# Nanobody recognition of a glutamate synthase C-terminal domain

A surface that mixes charged and nonpolar side chains poses a chemical problem: a binder must cover the nonpolar parts without stranding the charges away from water. Here that surface belongs to a bacterial glutamate synthase alpha subunit C-terminal domain-containing protein. All structures and binding outcomes below come from computation, and none from measurement.

Target sequence: MESVTRITYDARGLVEPDVTVPRVSEIEDGRATFDATELTTRQINAELRWLLYDQGLEDVTILNPRSRHSIATGILTRCRITIDGSLGYFGATMLDGPEVHIKGRVGWSSCQNMMSGVVVIDGNAGSLTAAALRGGDVVCRGRVGARTGIDQKGGTIIVCGDAGSMTGFMMQRGRQIILGDVGPGLGDSMYDGTIYVGGRVKSLGVDCVPGEWTDADTELIERKFRIYGLGDPPELQKFVCGKQLYNYDTLEPSERKLVL

Starting nanobody: QVQLVESGGGSVQAGGSLRLSCAASGSDGRIVEMGWYRQAPGKQRELVAAIYASGTTDYADFVKGRFTISRDNAKNTVYLQMNSLKPEDTAVYYCKAEYMDYYDSDLYYDYWGQGTQVTVSS

Folding the sequences together gives this model.
């Protein structure tokens, strides 16, 4: 029997992690609310997870998140989370099932790797919003930064304001609807998927070309706008992948999985 | 297993008021729309009012300020306050709820109530 040695390190000078559930929520009629003003990120997420998983609640409001990072990460149950304020980096990541409403702004890398659910952001979002989105809807009522939906694999991203450079970089599947202007390199290196733009397109990226409008486009956009209260859809420009893999029909099945 | 339970219908004199209520129970997804349709004998079912998940409302032209739709999200219940009723408002009123699938935000399911009769006599 060989021994196992845990290598430890001196954590002095770091904020002491507190994994204890704070139990500061006001619970009434199956709904919970707590004030995050005096809580650390770990305490906020611990309270949230305790309410959702241990107490079985389905409706939680977090007050005063004060731009903390990594809030509401890894929530894999169906619920409604209201965040009354702004988040920092990595907010609402790795979701499967939640409906999240963020009443403020978010920093970069929000909504990454969502498998299913809905996230609505009332303010602006930073770069890398909804990276690797696989399913569900992400709606930003403000502007977003660069590389929105990088590596998107499904779902729908809606941006009511402007988007930055390289929007949809390496997109593989899904849709983006940008009501404002987009920066240079739209859809660069996209393999599939669709990007709609209402404003000025500064330049197209590699493989991104104008697409033909169909009735399916109209039906999608009208329904999403109705659901999220975005008013009447403006006229939108459609962009798709223009590349065709040279030998796609002769690829081995395993190679096709790598492409798509 | 979504069920819509309507209430509040009945008979009233012209100029009167009624308040319809519709409670949704069960769940096949996220409710994205609730609303009211009506059907008079010999006519097609027509939209009266809808309220969307966003809180945005939509009213048929014939309503023009006489009806107000509202909801209580805690109870998944929608209300239609009908004021200044006219004989031509006589119809069966149906509650509708539309759900978006939990896993596929492109899949939608419509459910209808059994209908409640509204009769406005002159």
């Amino acid at each position: 029997m060989e021994s196992v040695t845990r290598i430890t390190y001196d954590a002095r000078g770091l904020v002491e992690p507190d994994v204890t559930v704070p139990r500061v929520s006001e619970i009434e009629d199956g709904r919970a609310t707590f004030d995050a003003t005096e809580l650390t990120t770990r305490q906020i997420n611990a309270e949230l997870r305790w309410l959702l998983y241990d107490q079985g609640l389905e409706d939680v409001t977090i007050l005063n998140p004060r731009s903390r990072h990594s809030i509401a990460t890894g929530i894999l149950t169906r619920c409604r989370i209201t965040i009354d304020g702004s988040l920092g980096y990595f907010g609402a990541t790795m979701l499967d099932g939640p409906e999240v409403h963020i009443k403020g702004r978010v920093g970069w890398s929000s909504c990454q790797n969502m498998m299913s659910g809905v996230v609505v952001i009332d303010g602006n979002a930073g770069s890398l919003t909804a990276a690797a989105l696989r399913g569900g809807d992400v709606v930003c009522r403000g502007r977003v930064g660069a590389r929105t939906g990088i590596d998107q694999k499904g779902g729908t991203i809606i941006v009511c304001g402007d988007a930055g450079s390289m929007t949809g970089f390496m997109m593989q599947r899904g849709r983006q609807i940008i009501l404002g202007d987009v920066g240079p390199g739209l859809g660069d290196s996209m393999y599939d998927g669709t990007i709609y733009v209402g404003g000025r397109v500064k330049s197209l990226g590699v493989d991104c070309v104008p697409g033909e409008w169909t009735d399916a486009d109209t039906e999608l956009i009208e329904r999403k706008f109705r659901i999220y209260g975005l008013g009447d859809p403006p006229e939108l420009q459609k962009f798709v992948c223009g590349k065709q893999l040279y030998n796609y029909d002769t690829l081995e099945p395993s190679e096709r999985k790598l492409v798509l | 297993q979504v069920q819509l339970v309507e209430s509040g219908g009945g008979s009233v004199q012209a100029g009167g008021s009624l308040r319809l209520s519709c409670a949704a129970s069960g769940s096949d997804g996220r409710i994205v729309e609730m609303g009211w349709y009506r059907q008079a004998p010999g006519k097609q079912r027509e939209l009266v009012a809808a309220i969307y998940a966003s809180g945005t409302t939509d009213y048929a032209d014939f309503v023009k300020g006489r009806f107000t739709i509202s909801r209580d999200n805690a109870k998944n219940t929608v209300y239609l306050q009908m004021n200044s009723l006219k004989p031509e408002d006589t119809a069966v009123y149906y509650c509708k709820a539309e759900y978006m699938d939990y896993y596929d935000s492109d899949l939608y399911y419509d459910y209808w109530g059994q209908g409640t009769q509204v009769t406005v006599s002159s």

Numbering is sequential along each chain and follows no antibody scheme. Replacements are always in the nanobody, and each mutant is made from and compared with the parent sequence, the best design up to that point.

## The target helix and its borders

The first mutant, E98Y, replaces a CDR3 glutamate that forms a salt bridge with R223 of the target helix. The change is predicted to be harmless, but no better, and is not kept. Tyrosine hydrogen-bonds to the same arginine, which suggests that this position does not need a charge.

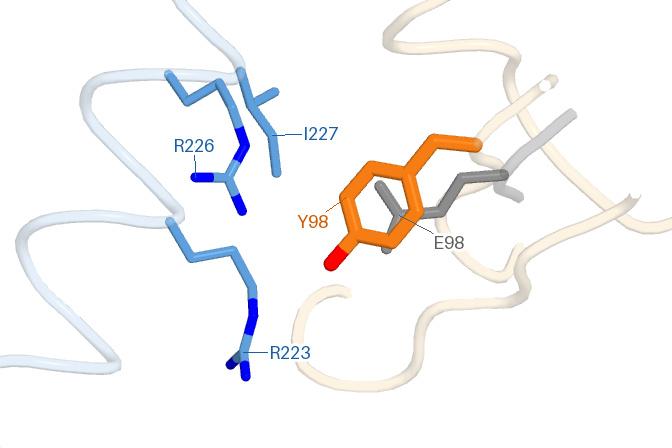
E98Y beside target R223, R226 and I227, with the old side chain gray, the new one orange and target residues blue. The close-ups each come from a single predicted structure, whose polar contacts are dashed; some don't hold up in repeat predictions, and the text doesn't count them.

Y108R replaces a CDR3 tyrosine that rests against target R223 and I227 and hydrogen-bonds to K224. The mutant ranks lower. Arginine finds a salt bridge with target E219, but gives up I227 and K224 and brings its charge close to R223. Repulsion and lost packing probably outweigh the new ion pair.

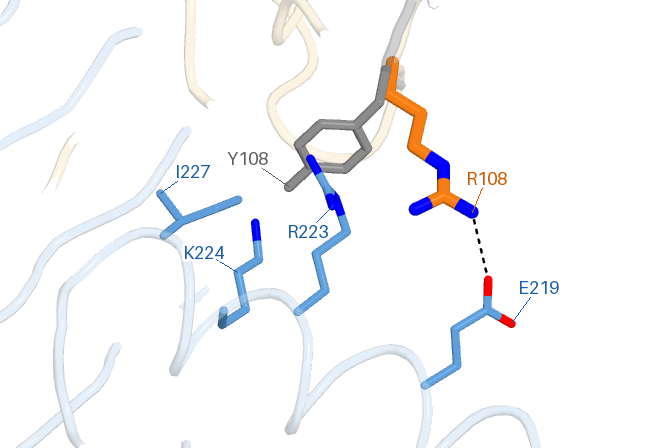
Y108R with target E219, R223, K224 and I227.

In CDR2, S54K replaces a serine that lies against target Y228 and hydrogen-bonds to the backbone of I227 and G229. This is expected to hurt. Lysine touches target V120 and Y228, but the hydrogen bonds disappear, perhaps because its length pushes the loop away from the helix end.

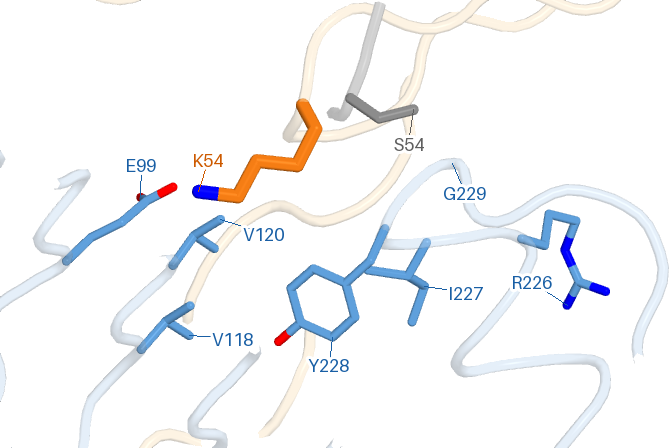
S54K with target V120, I227, Y228 and G229.

R30N and Y108W come together. R30, in CDR1, lies across target G117 and V118 and hydrogen-bonds to the G97 backbone, while Y108 sits on the helix. The mutant ranks far lower, and the model cannot place it reliably. Either a shortened reach or an oversized ring could be responsible, and the starting design remains the parent sequence.

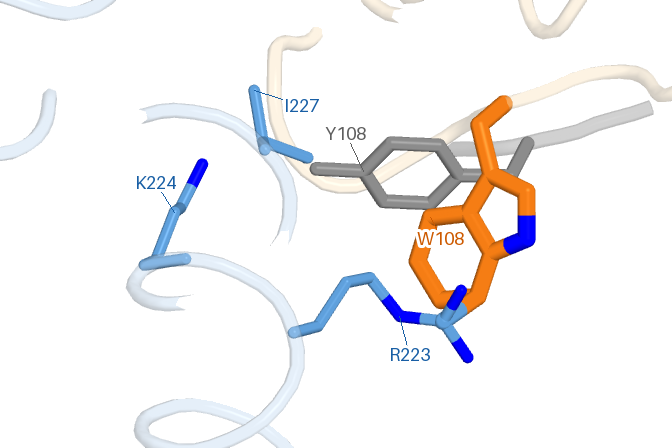
Y108W with target R223, K224 and I227.

## CDR3 across the basic patch and target loops

D106A removes a carboxylate that forms salt bridges with target R175 and K224. The replacement is expected to help, and the mutant becomes the parent sequence. Alanine rests against R175. Elsewhere, binder R30 pairs with target E99, binder M100 meets target D137, and binder Y103 trades its hydrogen bond to target R78 for packing on M115. The salt bridges may not have repaid the cost of taking aspartate out of water, or the loop may settle better without it.

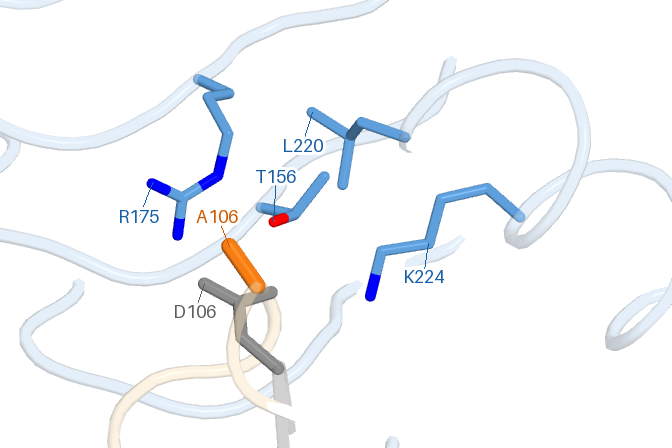
D106A with target T156, R175, L220 and K224.

Y103I replaces the ring that now covers target M115 and S116, at a position whose backbone hydrogen-bonds to G136. The mutant is inferior by the score. The backbone bond survives but the packing does not, so the shorter, branched isoleucine apparently cannot span the same surface.

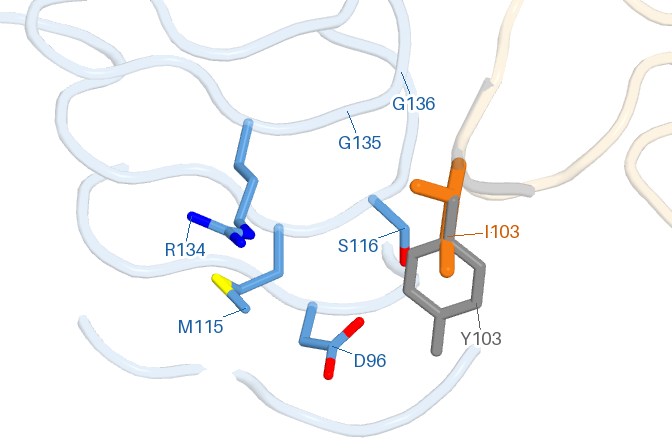
Y103I with target M115, S116 and G136.

Y108R is then tried in the D106A background, where the tyrosine still touches target R223, K224 and I227. It ranks far lower, and no dependable binding mode emerges. With the nearby aspartate gone, an added positive charge may be even harder to accommodate on this basic helix.

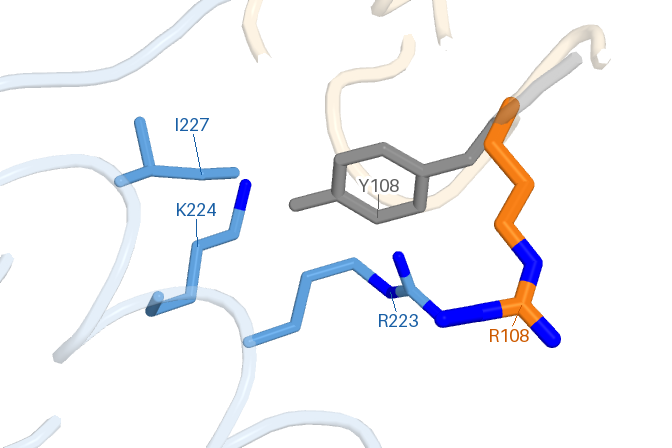
Y108R with target R223, K224 and I227.

Y102R replaces a tyrosine that leans on target R78. The ranking is essentially unchanged, and the parent sequence stands. Arginine forms a salt bridge with target D96 and a hydrogen bond to S116, while the backbone of binder D28 and G29 picks up R78. One set of contacts seems to substitute evenly for another.

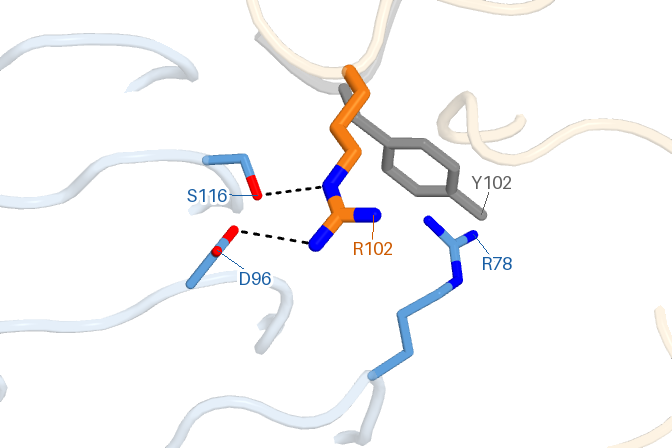
Y102R with target R78, D96 and S116.

The next mutant combines D104Y and S105H. D104 forms a salt bridge with target R175, and S105 hydrogen-bonds to target G136, D137, T156 and K224. It is expected to be a much weaker binder, and its position on the target is uncertain. Larger side chains plausibly disrupt this close polar network, although their separate effects are unknown.

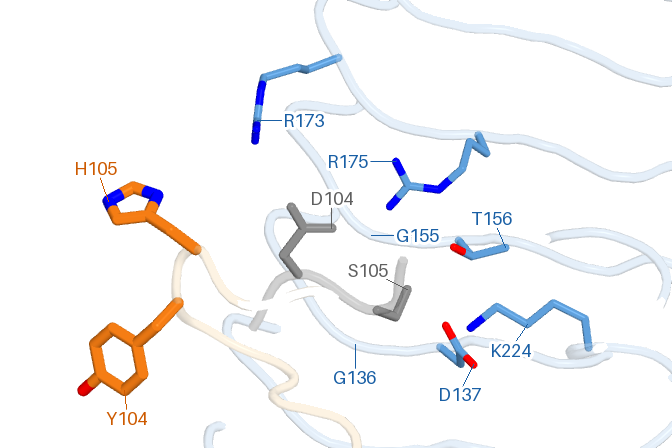
D104Y and S105H laid onto the parent's pose, with target G136, D137, T156 and R175.

Y52E and Y103G remove a CDR2 ring lying on target R226 and I227 and the CDR3 ring lying on M115 and S116. Together they are predicted to be very harmful, leaving no trustworthy model of the complex. Lost packing is a likely cause, but it cannot be apportioned between them.

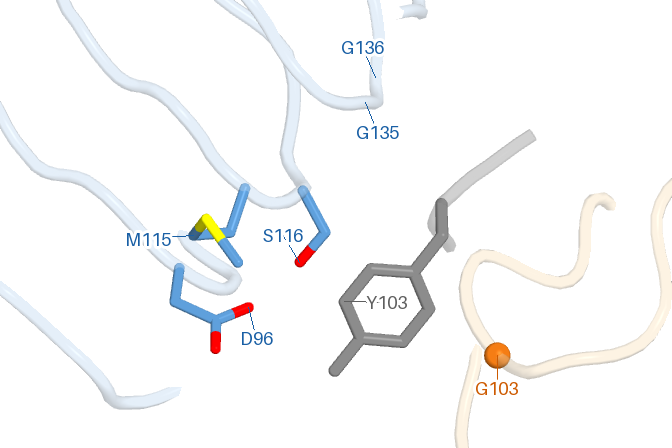
Y103G laid onto the parent's pose, with target M115, S116 and G136.

## CDR1 and CDR2 near the helix end

A53L enlarges a CDR2 alanine that only grazes target I227. The mutant ranks far higher and becomes the parent sequence. Leucine nestles against target V118, I227 and Y228, and binder T56 gains contact with target G229. The larger side chain probably fills a hydrophobic recess between strand and helix that alanine left open.

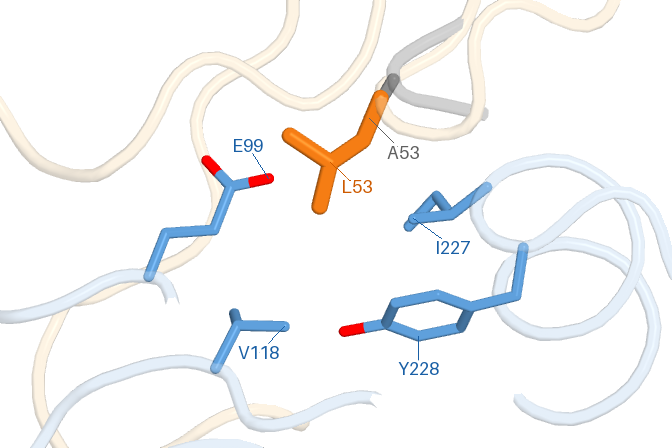
A53L with target V118, I227 and Y228.

I31L alters a CDR1 residue with no persistent target contact. It is predicted to be neutral and is not retained. Leucine also stays clear of the target, consistent with the lack of effect.

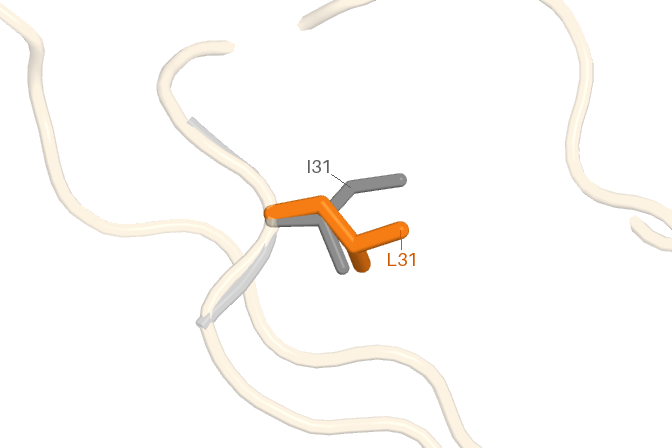
I31L, with no target residue close enough to be drawn.

Y52N replaces the tyrosine lying on target R226 and I227. This mutant is expected to be a weaker binder. Asparagine hydrogen-bonds to the backbone of both, and binder E33 and E98 form salt bridges with R226. However, the ring's packing on R226 is gone, binder L53 no longer packs against I227, and binder S54 loses its bonds to that residue. The new polar contacts seem a poor exchange for the original fit.

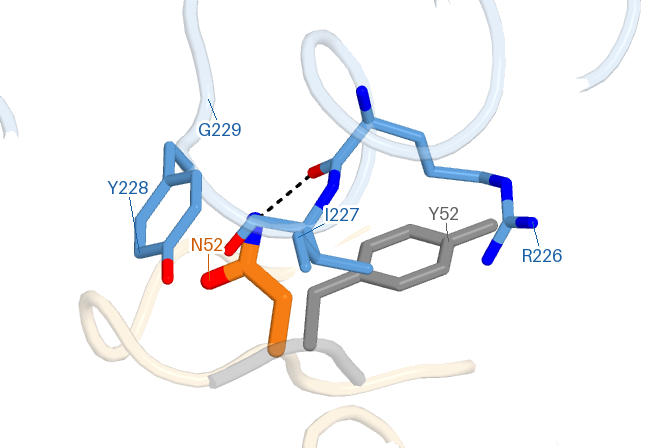
Y52N with target R226, I227 and Y228.

## CDR2 and CDR3 on either side of the helix

Y52H and S105L alter that same tyrosine and the serine bonded to target G136, D137, T156 and K224. The pair ranks far lower, and the model finds no convincing placement. Leucine cannot reproduce serine's side-chain hydrogen bonds, but the histidine may also contribute.

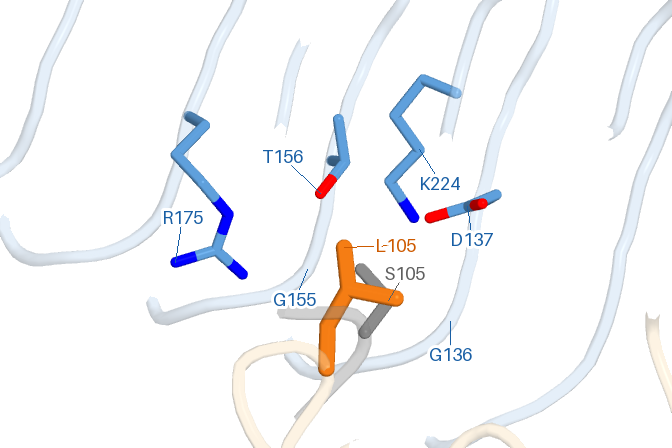
S105L laid onto the parent's pose, with target G136, D137, T156 and K224.

S54A removes the hydroxyl from a serine that touches target Y228 and hydrogen-bonds to the backbone of I227 and G229. It is predicted to be harmless, with no gain, so the parent sequence is unchanged. Alanine loses the G229 bond but keeps the Y228 contact and the backbone-to-backbone bond with I227. Taken with the lysine result, this suggests that small size matters more than the hydroxyl.

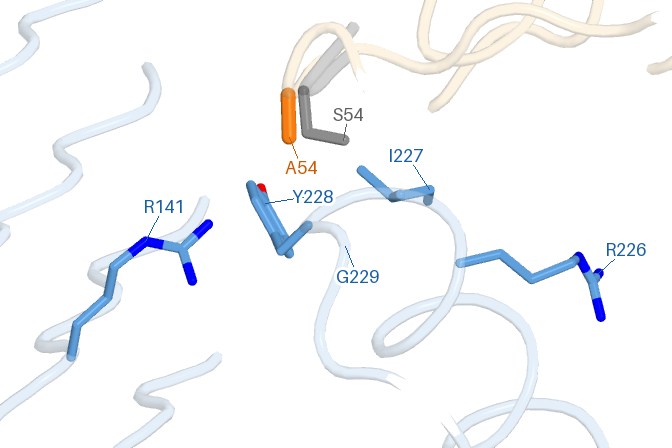
S54A with target I227, Y228 and G229.

S54A is next paired with E98V, which removes the glutamate bridging to target R223. The mutant is superior by the score, and both replacements are carried forward. A54 behaves as before, V98 only brushes R223, and binder D110 takes over the salt bridge. Since S54A alone is neutral, the gain probably comes from E98V, at least in this combination. Tyrosine at 98 also removed the charge without helping, so valine's compactness may matter.

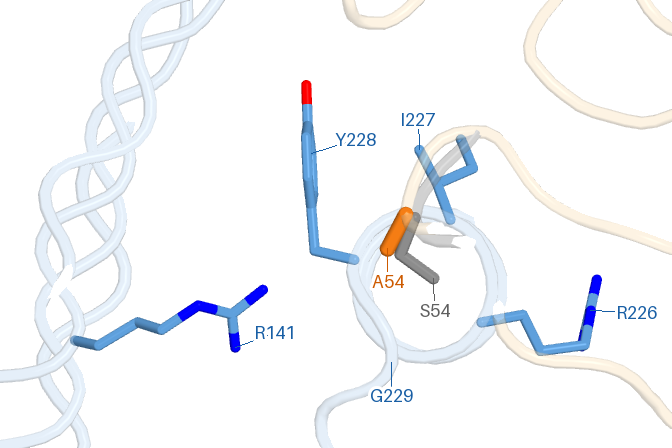
S54A of the double mutant, with target I227, Y228 and G229.

Y52H and A106I replace the tyrosine on target R226 and I227 and the alanine on R175. The combination is expected to hurt and is not kept. Histidine retains the tyrosine's partners, and isoleucine adds target L220. Binder S105 gains a hydrogen bond to target K224 but loses one to the G136 backbone, and the bridge from binder D110 to target R223 disappears. CDR3 may have shifted, but neither replacement can be blamed individually.

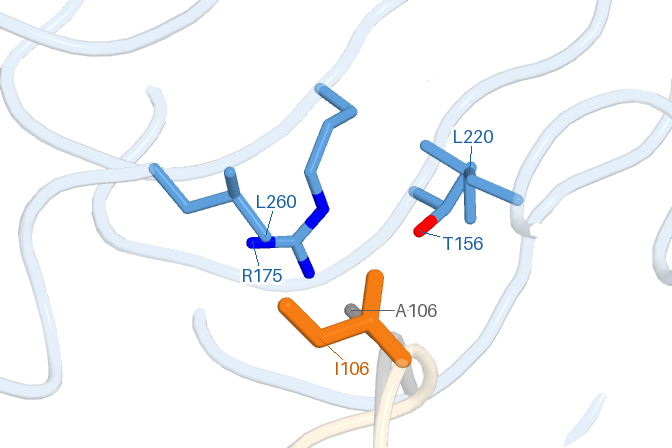
A106I with target T156, R175 and L220.

## The interface as a whole

The best design carries A53L, S54A, E98V and D106A. It ranks far above the starting nanobody, and its interface is modelled with confidence.

Final sequence: QVQLVESGGGSVQAGGSLRLSCAASGSDGRIVEMGWYRQAPGKQRELVAAIYLAGTTDYADFVKGRFTISRDNAKNTVYLQMNSLKPEDTAVYYCKAVYMDYYDSALYYDYWGQGTQVTVSS

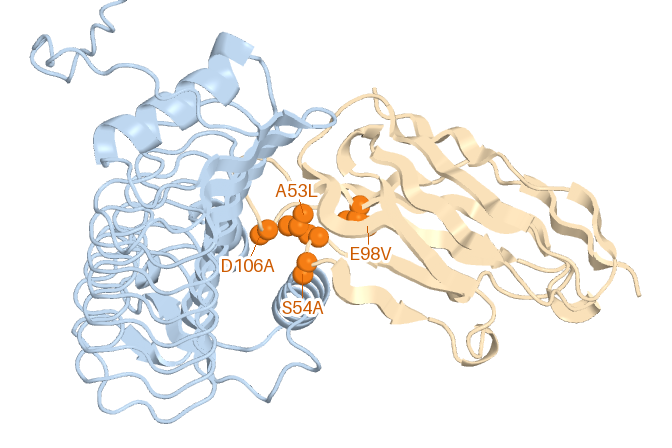
The final complex, with the target pale blue, the binder pale orange and side chains that differ from the start as orange spheres.

The predictions favor nonpolar coverage around target I227. Binder position 53 benefits most, with leucine reaching target V118, I227 and Y228. Tyrosines at binder positions 52 and 108 lie along the helix, and a small residue at 54 preserves the backbone bond at its end.

Over the target loops, they favor tyrosine at binder position 103 and the retention of R30, D104 and S105, although those three were changed only in double mutants. Binder positions 31 and 102 tolerate the alternatives tried.

Although the site is basic, the predictions favor alanine at 106 and valine at 98 over acidic residues, leaving binder D104 and D110 to pair with target R175 and R223. They argue against arginine at 108, lysine at 54, smaller side chains at 52 or 103, and, less certainly, added bulk around 105.